Stepwise changes to a nanobody against a probable addiction module antidote protein

The target is a probable addiction module antidote protein from the Telluria group.

Target sequence: MTVKTQTSQPHDEVVADMLRSDPEFRAAMINEVMLDGDHADMLILLRQLTLAEGGMKVIAERTGLNETALYRLMSAKGNPSLKNFSKLLDSLNLQLAVVAKRETVAA

Starting nanobody (VHH), numbered sequentially along the chain: QVQLQESGGGLVQPGGSLRLSCAASGRIGSRSFMSWFRQAPGKEREFVAVARWRRSSAFYADSVQGRFTVSRDDAKNTVYLQMNSLKPEDTAVYYCAIMDIDEDGYTDLYWGQGTQVTVSA

The two are predicted to dock like this:
Amino acid sequence: MTVKTQTSQPHDEVVADMLRSDPEFRAAMINEVMLDGDHADMLILLRQLTLAEGGMKVIAERTGLNETALYRLMSAKGNPSLKNFSKLLDSLNLQLAVVAKRETVAA
Amino acid sequence: QVQLQESGGGLVQPGGSLRLSCAASGRIGSRSFMSWFRQAPGKEREFVAVARWRRSSAFYADSVQGRFTVSRDDAKNTVYLQMNSLKPEDTAVYYCAIMDIDEDGYTDLYWGQGTQVTVSA
């Protein structure tokens, strides 16, 4: 009975459910954002991934960061350190990788 | 608000090709993601492809990589899924979806009604 809650359903929860249930979609979304996403898109995707993994409290436990720090890191104006960004990715079963810039310029 | 209509499904022999269309009504932002999902009988809906509206490149599920291609026509506000070298395993209802990101970072998700693709000998 999705129709009666269409406008009242939290939209972030719907996208988070898709990311949780489909690992290939999750990877593809990350790749799209990391390849040519702006700063806000990246942080929004990280917020969605956090919701998919059980929310801020769960990710705080995995990373050793407190929830306040996580909210700041994933805000529109957040600027995570490389160390904290790597911890966040590790908590989401991801790791940083690099490719030569000229090989990905087609984007 | 965006409404989506898929078309182009049908019955095709293995090895054949189909092109699905997803026509969008309403404005699609440059930050939006266009995606295709499919659902075979008795299975969970699964990812097929995703692309950013403002770019021509896309990412694909492993099972369709090299056989399917996403493209779009900005003038017609339409996304395409070109499906080549079709296999019986590609039989499913195919759905297009748009994930829109507003200025405040909230996400909205819109689905089409689906179009049936059947690949049989």
């Amino acid at each position: 009975m999705t129709v009666k809650t269409q406008t009242s359903q939290p939209h972030d929860e719907v996208v988070a459910d898709m990311l949780r249930s489909d690992p290939e979609f999750r990877a593809a979304m990350i790749n799209e954002v990391m390849l040519d996403g702006d700063h806000a898109d990246m942080l929004i995707l990280l917020r969605q991934l956090t919701l998919a993994e059980g929310g801020m409290k769960v990710i705080a436990e995995r990373t050793g960061l407190n929830e306040t720090a996580l909210y700041r890191l994933m805000s529109a104006k957040g600027n995570p350190s490389l160390k904290n960004f790597s911890k966040l990715l590790d908590s989401l079963n991801l790791q940083l990788a690099v490719v030569a810039k000229r090989e990905t310029v087609a984007a | 608000q965006v409404q989506l209509q898929e078309s182009g499904g049908g019955l095709v022999q293995p090895g054949g090709s189909l092109r699905l269309s997803c026509a969008a009504s309403g404005r699609i932002g440059s930050r939006s993601f266009m995606s295709w999902f499919r659902q075979a009988p008795g299975k969970e809906r699964e990812f097929v492809a995703v692309a950013r509206w403002r770019r021509s490149s896309a990412f694909y599920a492993d099972s369709v990589q090299g056989r399917f291609t996403v493209s779009r026509d900005d003038a017609k506000n339409t996304v395409y899924l070109q499906m080549n070298s079709l296999k019986p395993e590609d039989t499913a209802v195919y759905y297009c979806a748009i994930m829109d990101i507003d200025e405040d970072g909230y996400t909205d998700l819109y689905w089409g009604q689906g179009t049936q693709v059947t690949v049989s000998a």

All structures and binding effects described here are model predictions, and experiments might show otherwise.

1. The CDR3 change D108N leaves predicted binding about the same, so the starting design remains the parent, the best design so far on which each step builds. Binder Asp108 hydrogen-bonds to target His11, whereas the neutral Asn108 only grazes His11 and Lys4. Next door, binder Leu109 gains a backbone hydrogen bond to target His11 but stops packing against Met18, so gains and losses may cancel.

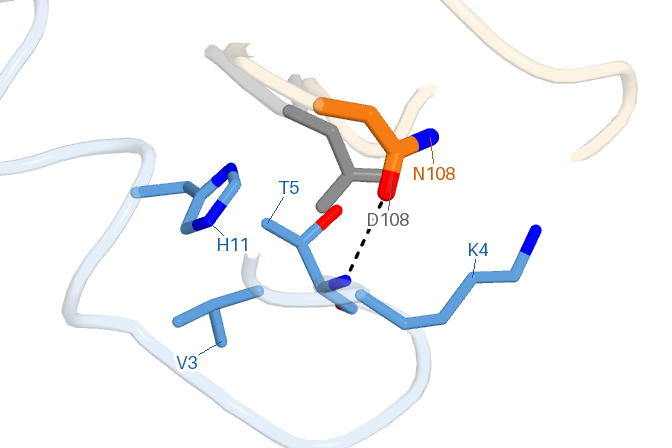
D108N near target Lys4 and His11, with the old side chain in gray, the new one in orange and target residues in blue. Throughout, dashed lines are the polar contacts of just the one model drawn; the text counts only contacts that most of the models share.

2. R54K in CDR2 with M99K in CDR3 is predicted to impair binding, and neither is kept. Binder Lys54 packs against target Asp36 and forms a salt bridge with Asp38, both of which the arginine only brushed. Binder Met99 lies against target Val15 and Met29, but Lys99 retains only Met29, and the pose shifts. Placing a charge among these nonpolar side chains probably costs more than the new salt bridge returns.

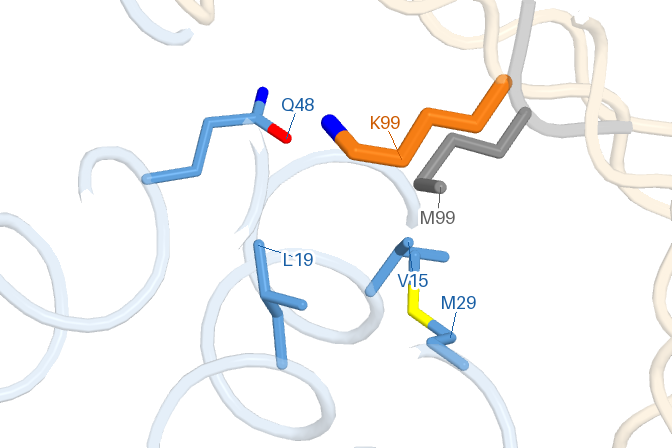
M99K with target Val15, Leu19, Met29 and Gln48.

3. A51H in CDR2 makes no appreciable difference to the calculation, and the parent stands. Alanine and histidine alike make only marginal contact with target Glu32, so the larger, polar side chain appears to be tolerated without finding a useful partner.

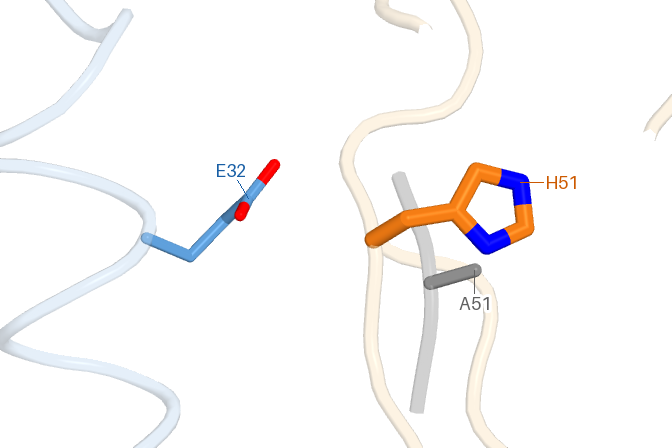
A51H beside target Glu32.

4. The combination of R54N, R55H and L109F is neutral for predicted binding and is not adopted. Binder Arg55 forms salt bridges with target Glu32 and Asp36 and packs against Leu35 and Asp36; His55 offers just hydrogen bonds to the same acids. Binder Asn54 stays peripheral, while Phe109 rests on target Val15 where leucine rested on Met18. Either the Arg55 salt bridges are dispensable or the other changes compensate for them.

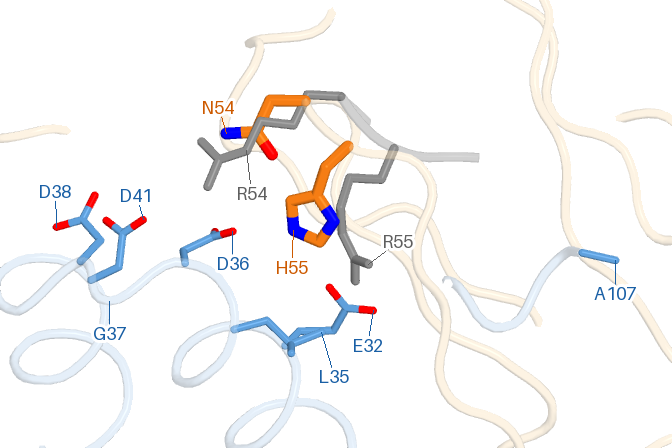
R55H and R54N with target Glu32, Leu35, Asp36 and Asp38.

5. R52K, S57K and I99's introduction through M99I are together favored by the calculation, and this design becomes the parent. In CDR2, Lys52 preserves the arginine's salt bridge to target Asp41 and adds a backbone hydrogen bond to Glu32. Binder Lys57 packs against target Leu35, which serine scarcely reached, plausibly using the nonpolar stem of its side chain. Binder Ile99 keeps its position hydrophobic but meets target Phe25 instead of Val15 and Met29. The gain cannot be assigned to any single change.

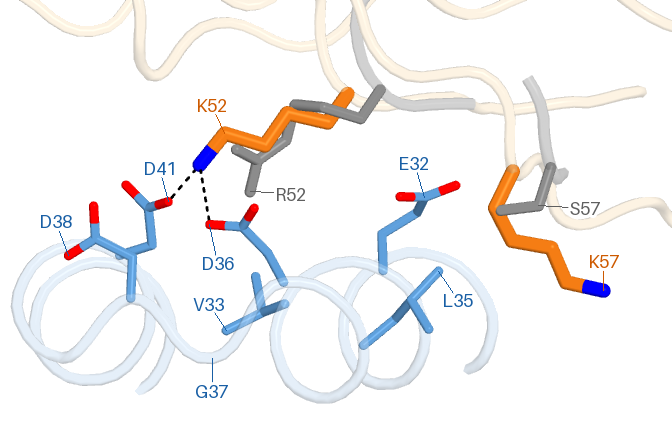
R52K and S57K with target Glu32, Leu35, Asp36 and Asp41.

6. With Y110L in CDR3, computed binding is essentially unchanged, and tyrosine stays. Binder Tyr110 has no persistent contact with the target, and Leu110 merely skims target Gln6. Added packing elsewhere, of binder Arg55 on target Asp36 and binder Thr107 on target Gln48, brings no evident benefit.

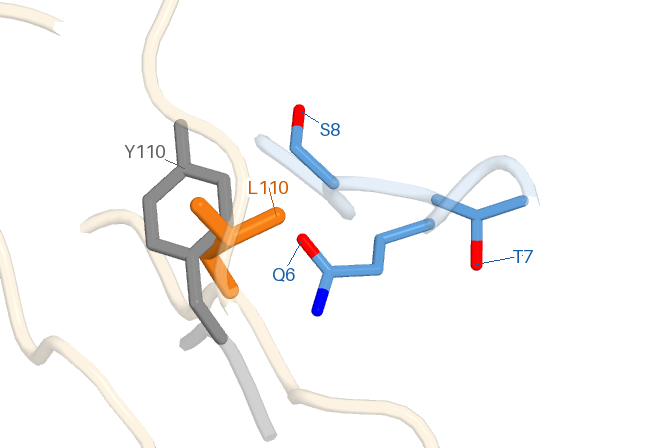
Y110L near target Gln6, Thr7 and Ser8.

7. The calculation disfavors R31W, Y106N and T107L as a set, and the parent is retained. In CDR1, Arg31 forms salt bridges with target Asp38 and Asp41; Trp31 instead hydrogen-bonds to Asp41 and packs against it and Ile44. In CDR3, Asn106 exchanges tyrosine's packing on target His11 for contact with Asp12 and a hydrogen bond to Arg47. Binder Leu107 keeps target Val15 and adds Ile44, Gln48 and a backbone hydrogen bond to Asp12. The broader contact may fail to repay the lost charge pairing at the acidic patch.

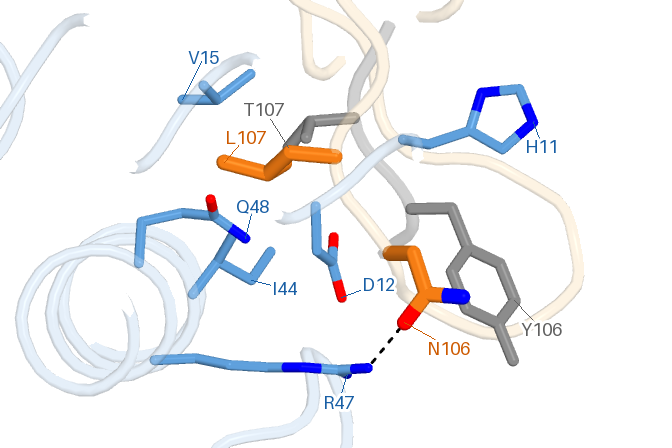
T107L and Y106N with target His11, Asp12, Val15, Ile44, Arg47 and Gln48.

8. R31Y, R55N and I99D are predicted to impair binding severely and are discarded. The nanobody takes a different pose, in which Tyr31 lies against target Ala40, Ile44 and Ala76 without arginine's salt bridges, and binder Asn55 loses the pairing with target Asp36. Binder Asp99 leaves target Phe25 for His11 and sits near the like-charged Asp12. Removing positive charges and adding a negative one probably suits this acidic surface poorly, although the rearrangement obscures individual effects.

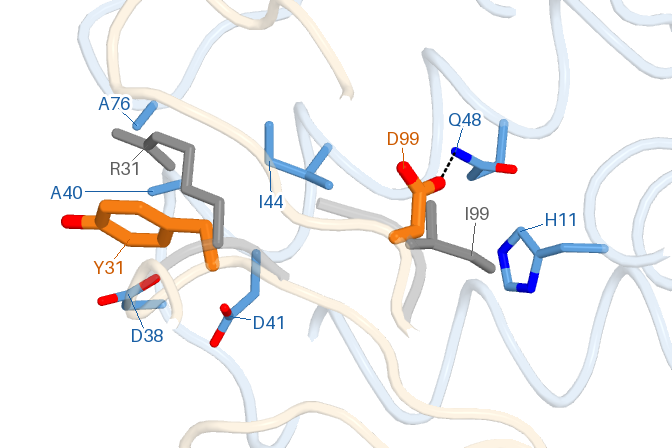
R31Y and I99D, with the old binder laid onto the new pose, near target His11, Asp38, Asp41 and Ile44.

9. L109S in CDR3 is disfavored by the calculation, so leucine remains. Binder Leu109 packs against Val14 and Met18 on a target helix, whereas the small, polar serine makes only glancing contact with Val15. As the only change in this step, it shows that position 109 matters to the prediction, most likely by covering this hydrophobic patch. That reading fits the tolerance of phenylalanine in step 4.

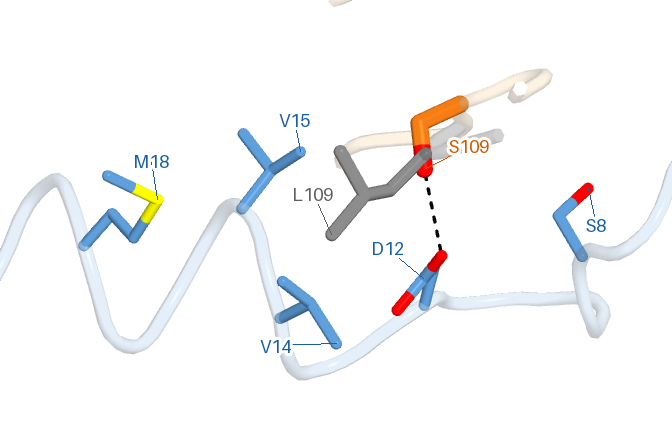
L109S with target Val14, Val15 and Met18.

10. F33R in CDR1 with S56G in CDR2 is predicted to improve binding, and both enter the parent. Binder Phe33 packs against target Met29, Glu32 and Val33; Arg33 still lies along Glu32 and forms salt bridges with it and Asp41. Binder Lys52 moves its salt bridge from target Asp41 to Glu32 and hydrogen-bonds to the Asp36 backbone, while binder Arg55 loses its bridge to Asp36. Binder Gly56 hardly meets the target. Better charge matching is the likely explanation, though glycine's flexibility may contribute.

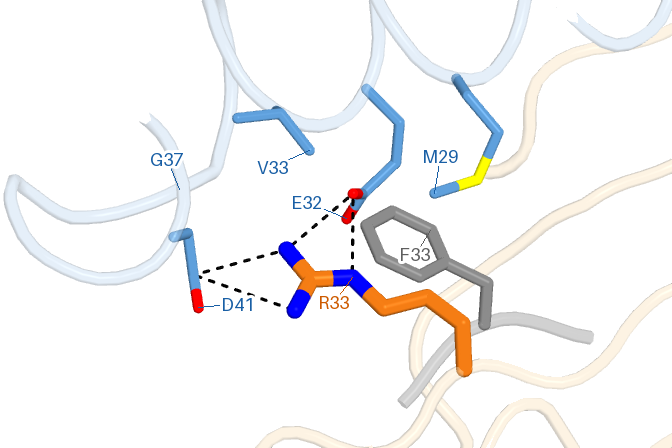
F33R with target Met29, Glu32, Val33 and Asp41.

11. Pairing R31K with G105Q impairs predicted binding, and the parent is unchanged. Binder Lys31 keeps the salt bridges to target Asp38 and Asp41. In CDR3, Gly105 lies lightly against target Ile44, Arg47 and Ala76, whereas Gln105 brushes His11. The pose shifts, breaking the bridge from binder Lys52 to target Glu32 and the hydrogen bonds from binder Thr107 to target Asp12. A side chain at 105 may disturb the loop, but the lysine cannot be ruled out.

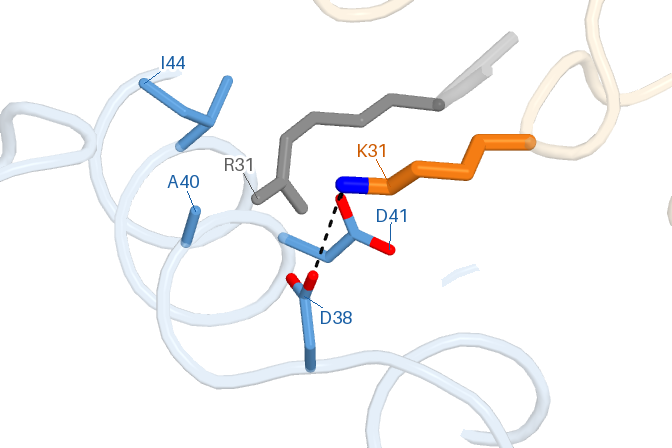
R31K with target Asp38, Ala40, Asp41 and Ile44.

12. R33N, F59W and Y106K are strongly disfavored by the calculation, and none is carried forward. In the parent, Arg33 pairs with target Glu32 and Asp41, binder Phe59 rests on target Ala28, Asn31, Glu32 and Leu35, and binder Tyr106 meets target Arg47. The variant cannot be placed reliably on the target, so it has no contacts to interpret. Lost charge at 33 and excess bulk at 59 are possible causes only.

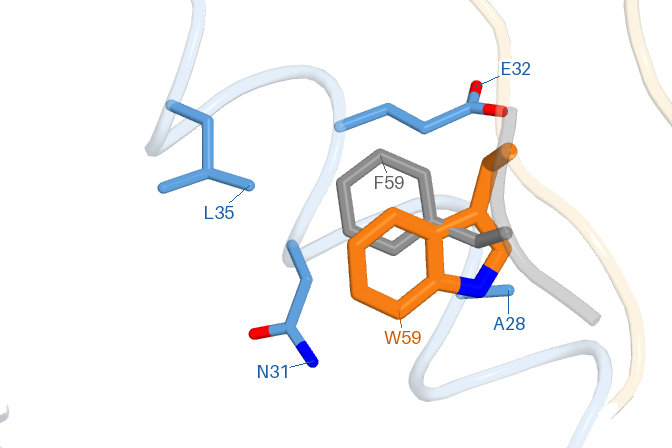
F59W with target Ala28, Asn31, Glu32 and Leu35.

13. The adjacent CDR3 changes D104Y and G105R are predicted to impair binding and are dropped. Binder Asp104 and Gly105 both graze target Arg47 and Ala76, but Tyr104 finds no stable partner and Arg105 only skims target His11. As the pose shifts, binder residues 53 to 55 gain contacts with target Asp36, binder Val50 leaves target Ala28, and binder Lys52 loses its links to target Glu32 and the Asp36 backbone. As in step 11, replacing Gly105 accompanies a displaced pose, suggesting that the loop benefits from glycine's small size or flexibility.

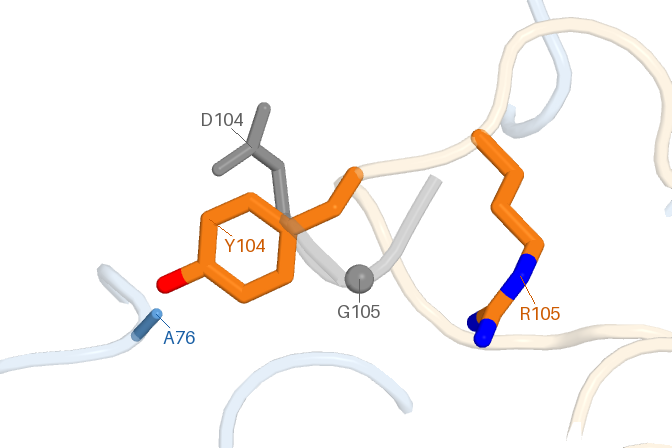
G105R and D104Y near target Ala76, with the old binder laid onto the new pose.

14. F59N, I99F and I101K greatly impair computed binding, so the parent stays. Binder Asn59 retains target Ala28 and Asn31 but gives up the ring's packing on Glu32 and Leu35. Binder Phe99 reaches target Met18 as well as Phe25, and binder Lys101 trades packing on target Ile44 for a salt bridge with Asp41. The pose shifts, with the same losses at binder Val50 and Lys52 as in step 13. Reduced cover of the target helix, crowding at 99 or competition for Asp41 could each be responsible.

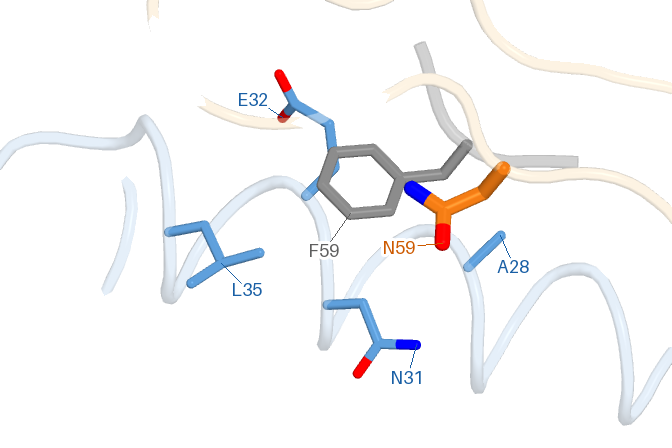
F59N with target Ala28, Asn31, Glu32 and Leu35.

15. The calculation favors I101T in CDR3, which joins the parent. Binder Ile101 packs against target Ile44, while the smaller, more polar threonine scarcely reaches it, and binder Thr107 loses its hydrogen bonds to target Asp12. The improvement belongs to this single change, but the contacts do not explain it.

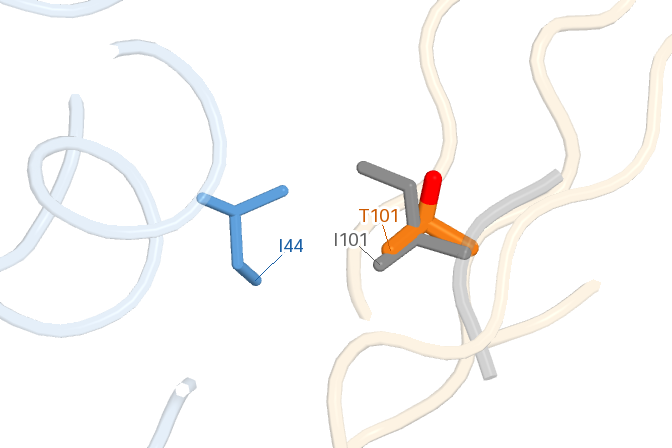
I101T beside target Ile44.

16. R33Y, T107S and D108Y together are predicted to impair binding and are not retained. Binder Tyr33 packs against target Met29 and Glu32 and hydrogen-bonds to Glu32, but cannot reproduce arginine's salt bridges. Binder Lys52 turns from target Glu32 and Asp36 back to Asp41. At previously little-engaged CDR3 positions, Ser107 hydrogen-bonds to target Asp12 and Gln48, and binder Tyr108 packs against target Ser8. These additions apparently do not offset the disrupted charge network.

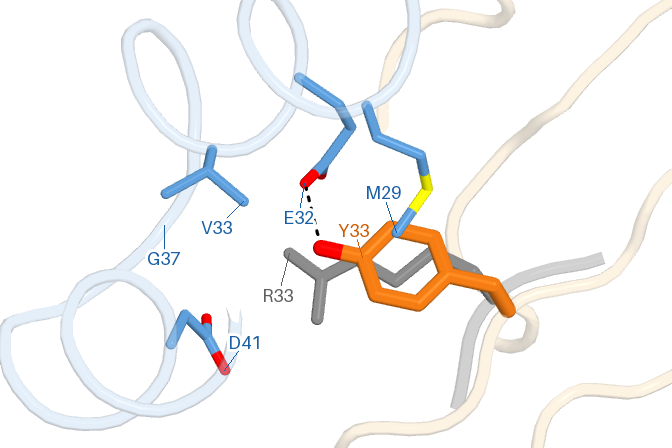
R33Y with target Met29, Glu32, Val33 and Asp41.

17. Y106N alone has little effect on predicted binding, and the parent keeps tyrosine. Binder Tyr106 rests against target His11, whereas Asn106 makes no lasting contact, so this packing seems to contribute little. The result also hints that the loss in step 7 came from the accompanying changes, although the parent then was different.

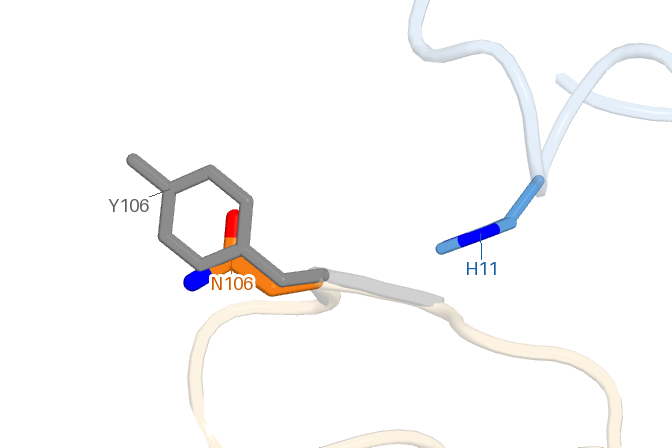
Y106N beside target His11.

18. R33H, D104N and D108Y are disfavored by the calculation and are set aside. Binder His33 packs against target Met29 and hydrogen-bonds to Glu32, but this shorter, mostly neutral side chain forms no salt bridge with Glu32 or Asp41. Binder Asn104 and Tyr108 only brush target Arg47 and Thr7, respectively. The pose shifts, removing hydrogen bonds from binder Lys52 to the target Asp36 backbone and from binder Gly105 to target Arg47. Loss of Arg33 is again a plausible cause, though never tested alone.

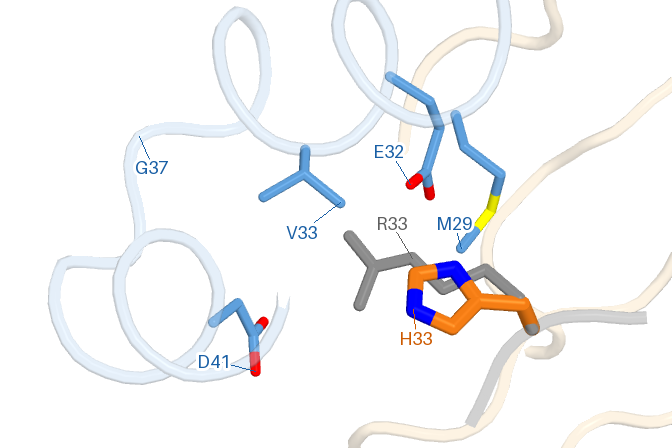
R33H with target Met29, Glu32, Val33 and Asp41.

The best design overall comes from step 15 and carries F33R, R52K, S56G, S57K, M99I and I101T. It is predicted to bind far better than the starting nanobody, and its interface is modelled with confidence.

Final sequence: QVQLQESGGGLVQPGGSLRLSCAASGRIGSRSRMSWFRQAPGKEREFVAVAKWRRGKAFYADSVQGRFTVSRDDAKNTVYLQMNSLKPEDTAVYYCAIIDTDEDGYTDLYWGQGTQVTVSA

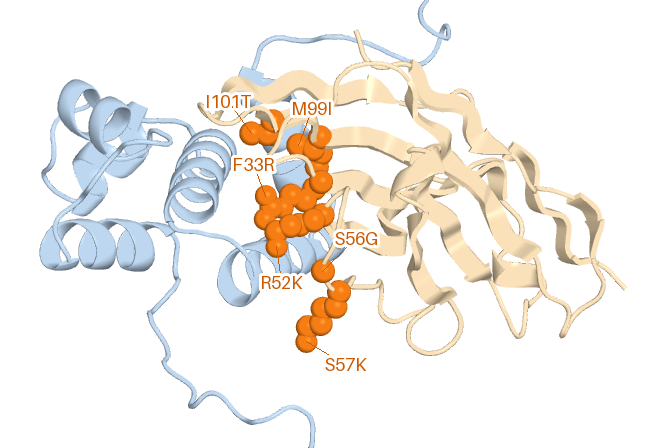
The final complex, with the target in pale blue, the binder in pale orange and side chains that differ from the start as orange spheres.

Against this target, the predictions favor positive side chains facing the acidic cluster of Glu32, Asp36, Asp38 and Asp41. Binder Arg31 pairs with target Asp38 and Asp41, binder Arg33 with target Glu32 and Asp41, and binder Lys52 with target Glu32 and Asp36. Every variant that replaces either arginine is disfavored, though always in company with other changes.

On the neighboring target helices, the predictions favor hydrophobic cover. Binder Leu109 covers target Val14 and Met18, binder Ile99 meets target Phe25 and Met29, and binder Phe59 lies along the target helix from Ala28 to Leu35. Binder Val50 and the framework residues Phe37, Phe47 and Trp111, none of them varied, complete the packing around target Met18, Phe25 and Ala28. In CDR3, the preferred design keeps glycine at 105 and has threonine rather than isoleucine at 101.

The predictions argue directly against serine at binder position 109 and, from combined changes, against a charge at 99, larger residues at 105 and replacement of Phe59. The single changes at binder positions 51, 106, 108 and 110 make little difference, and new contacts elsewhere do not appear to compensate for disturbing the central salt bridges or the hydrophobic packing.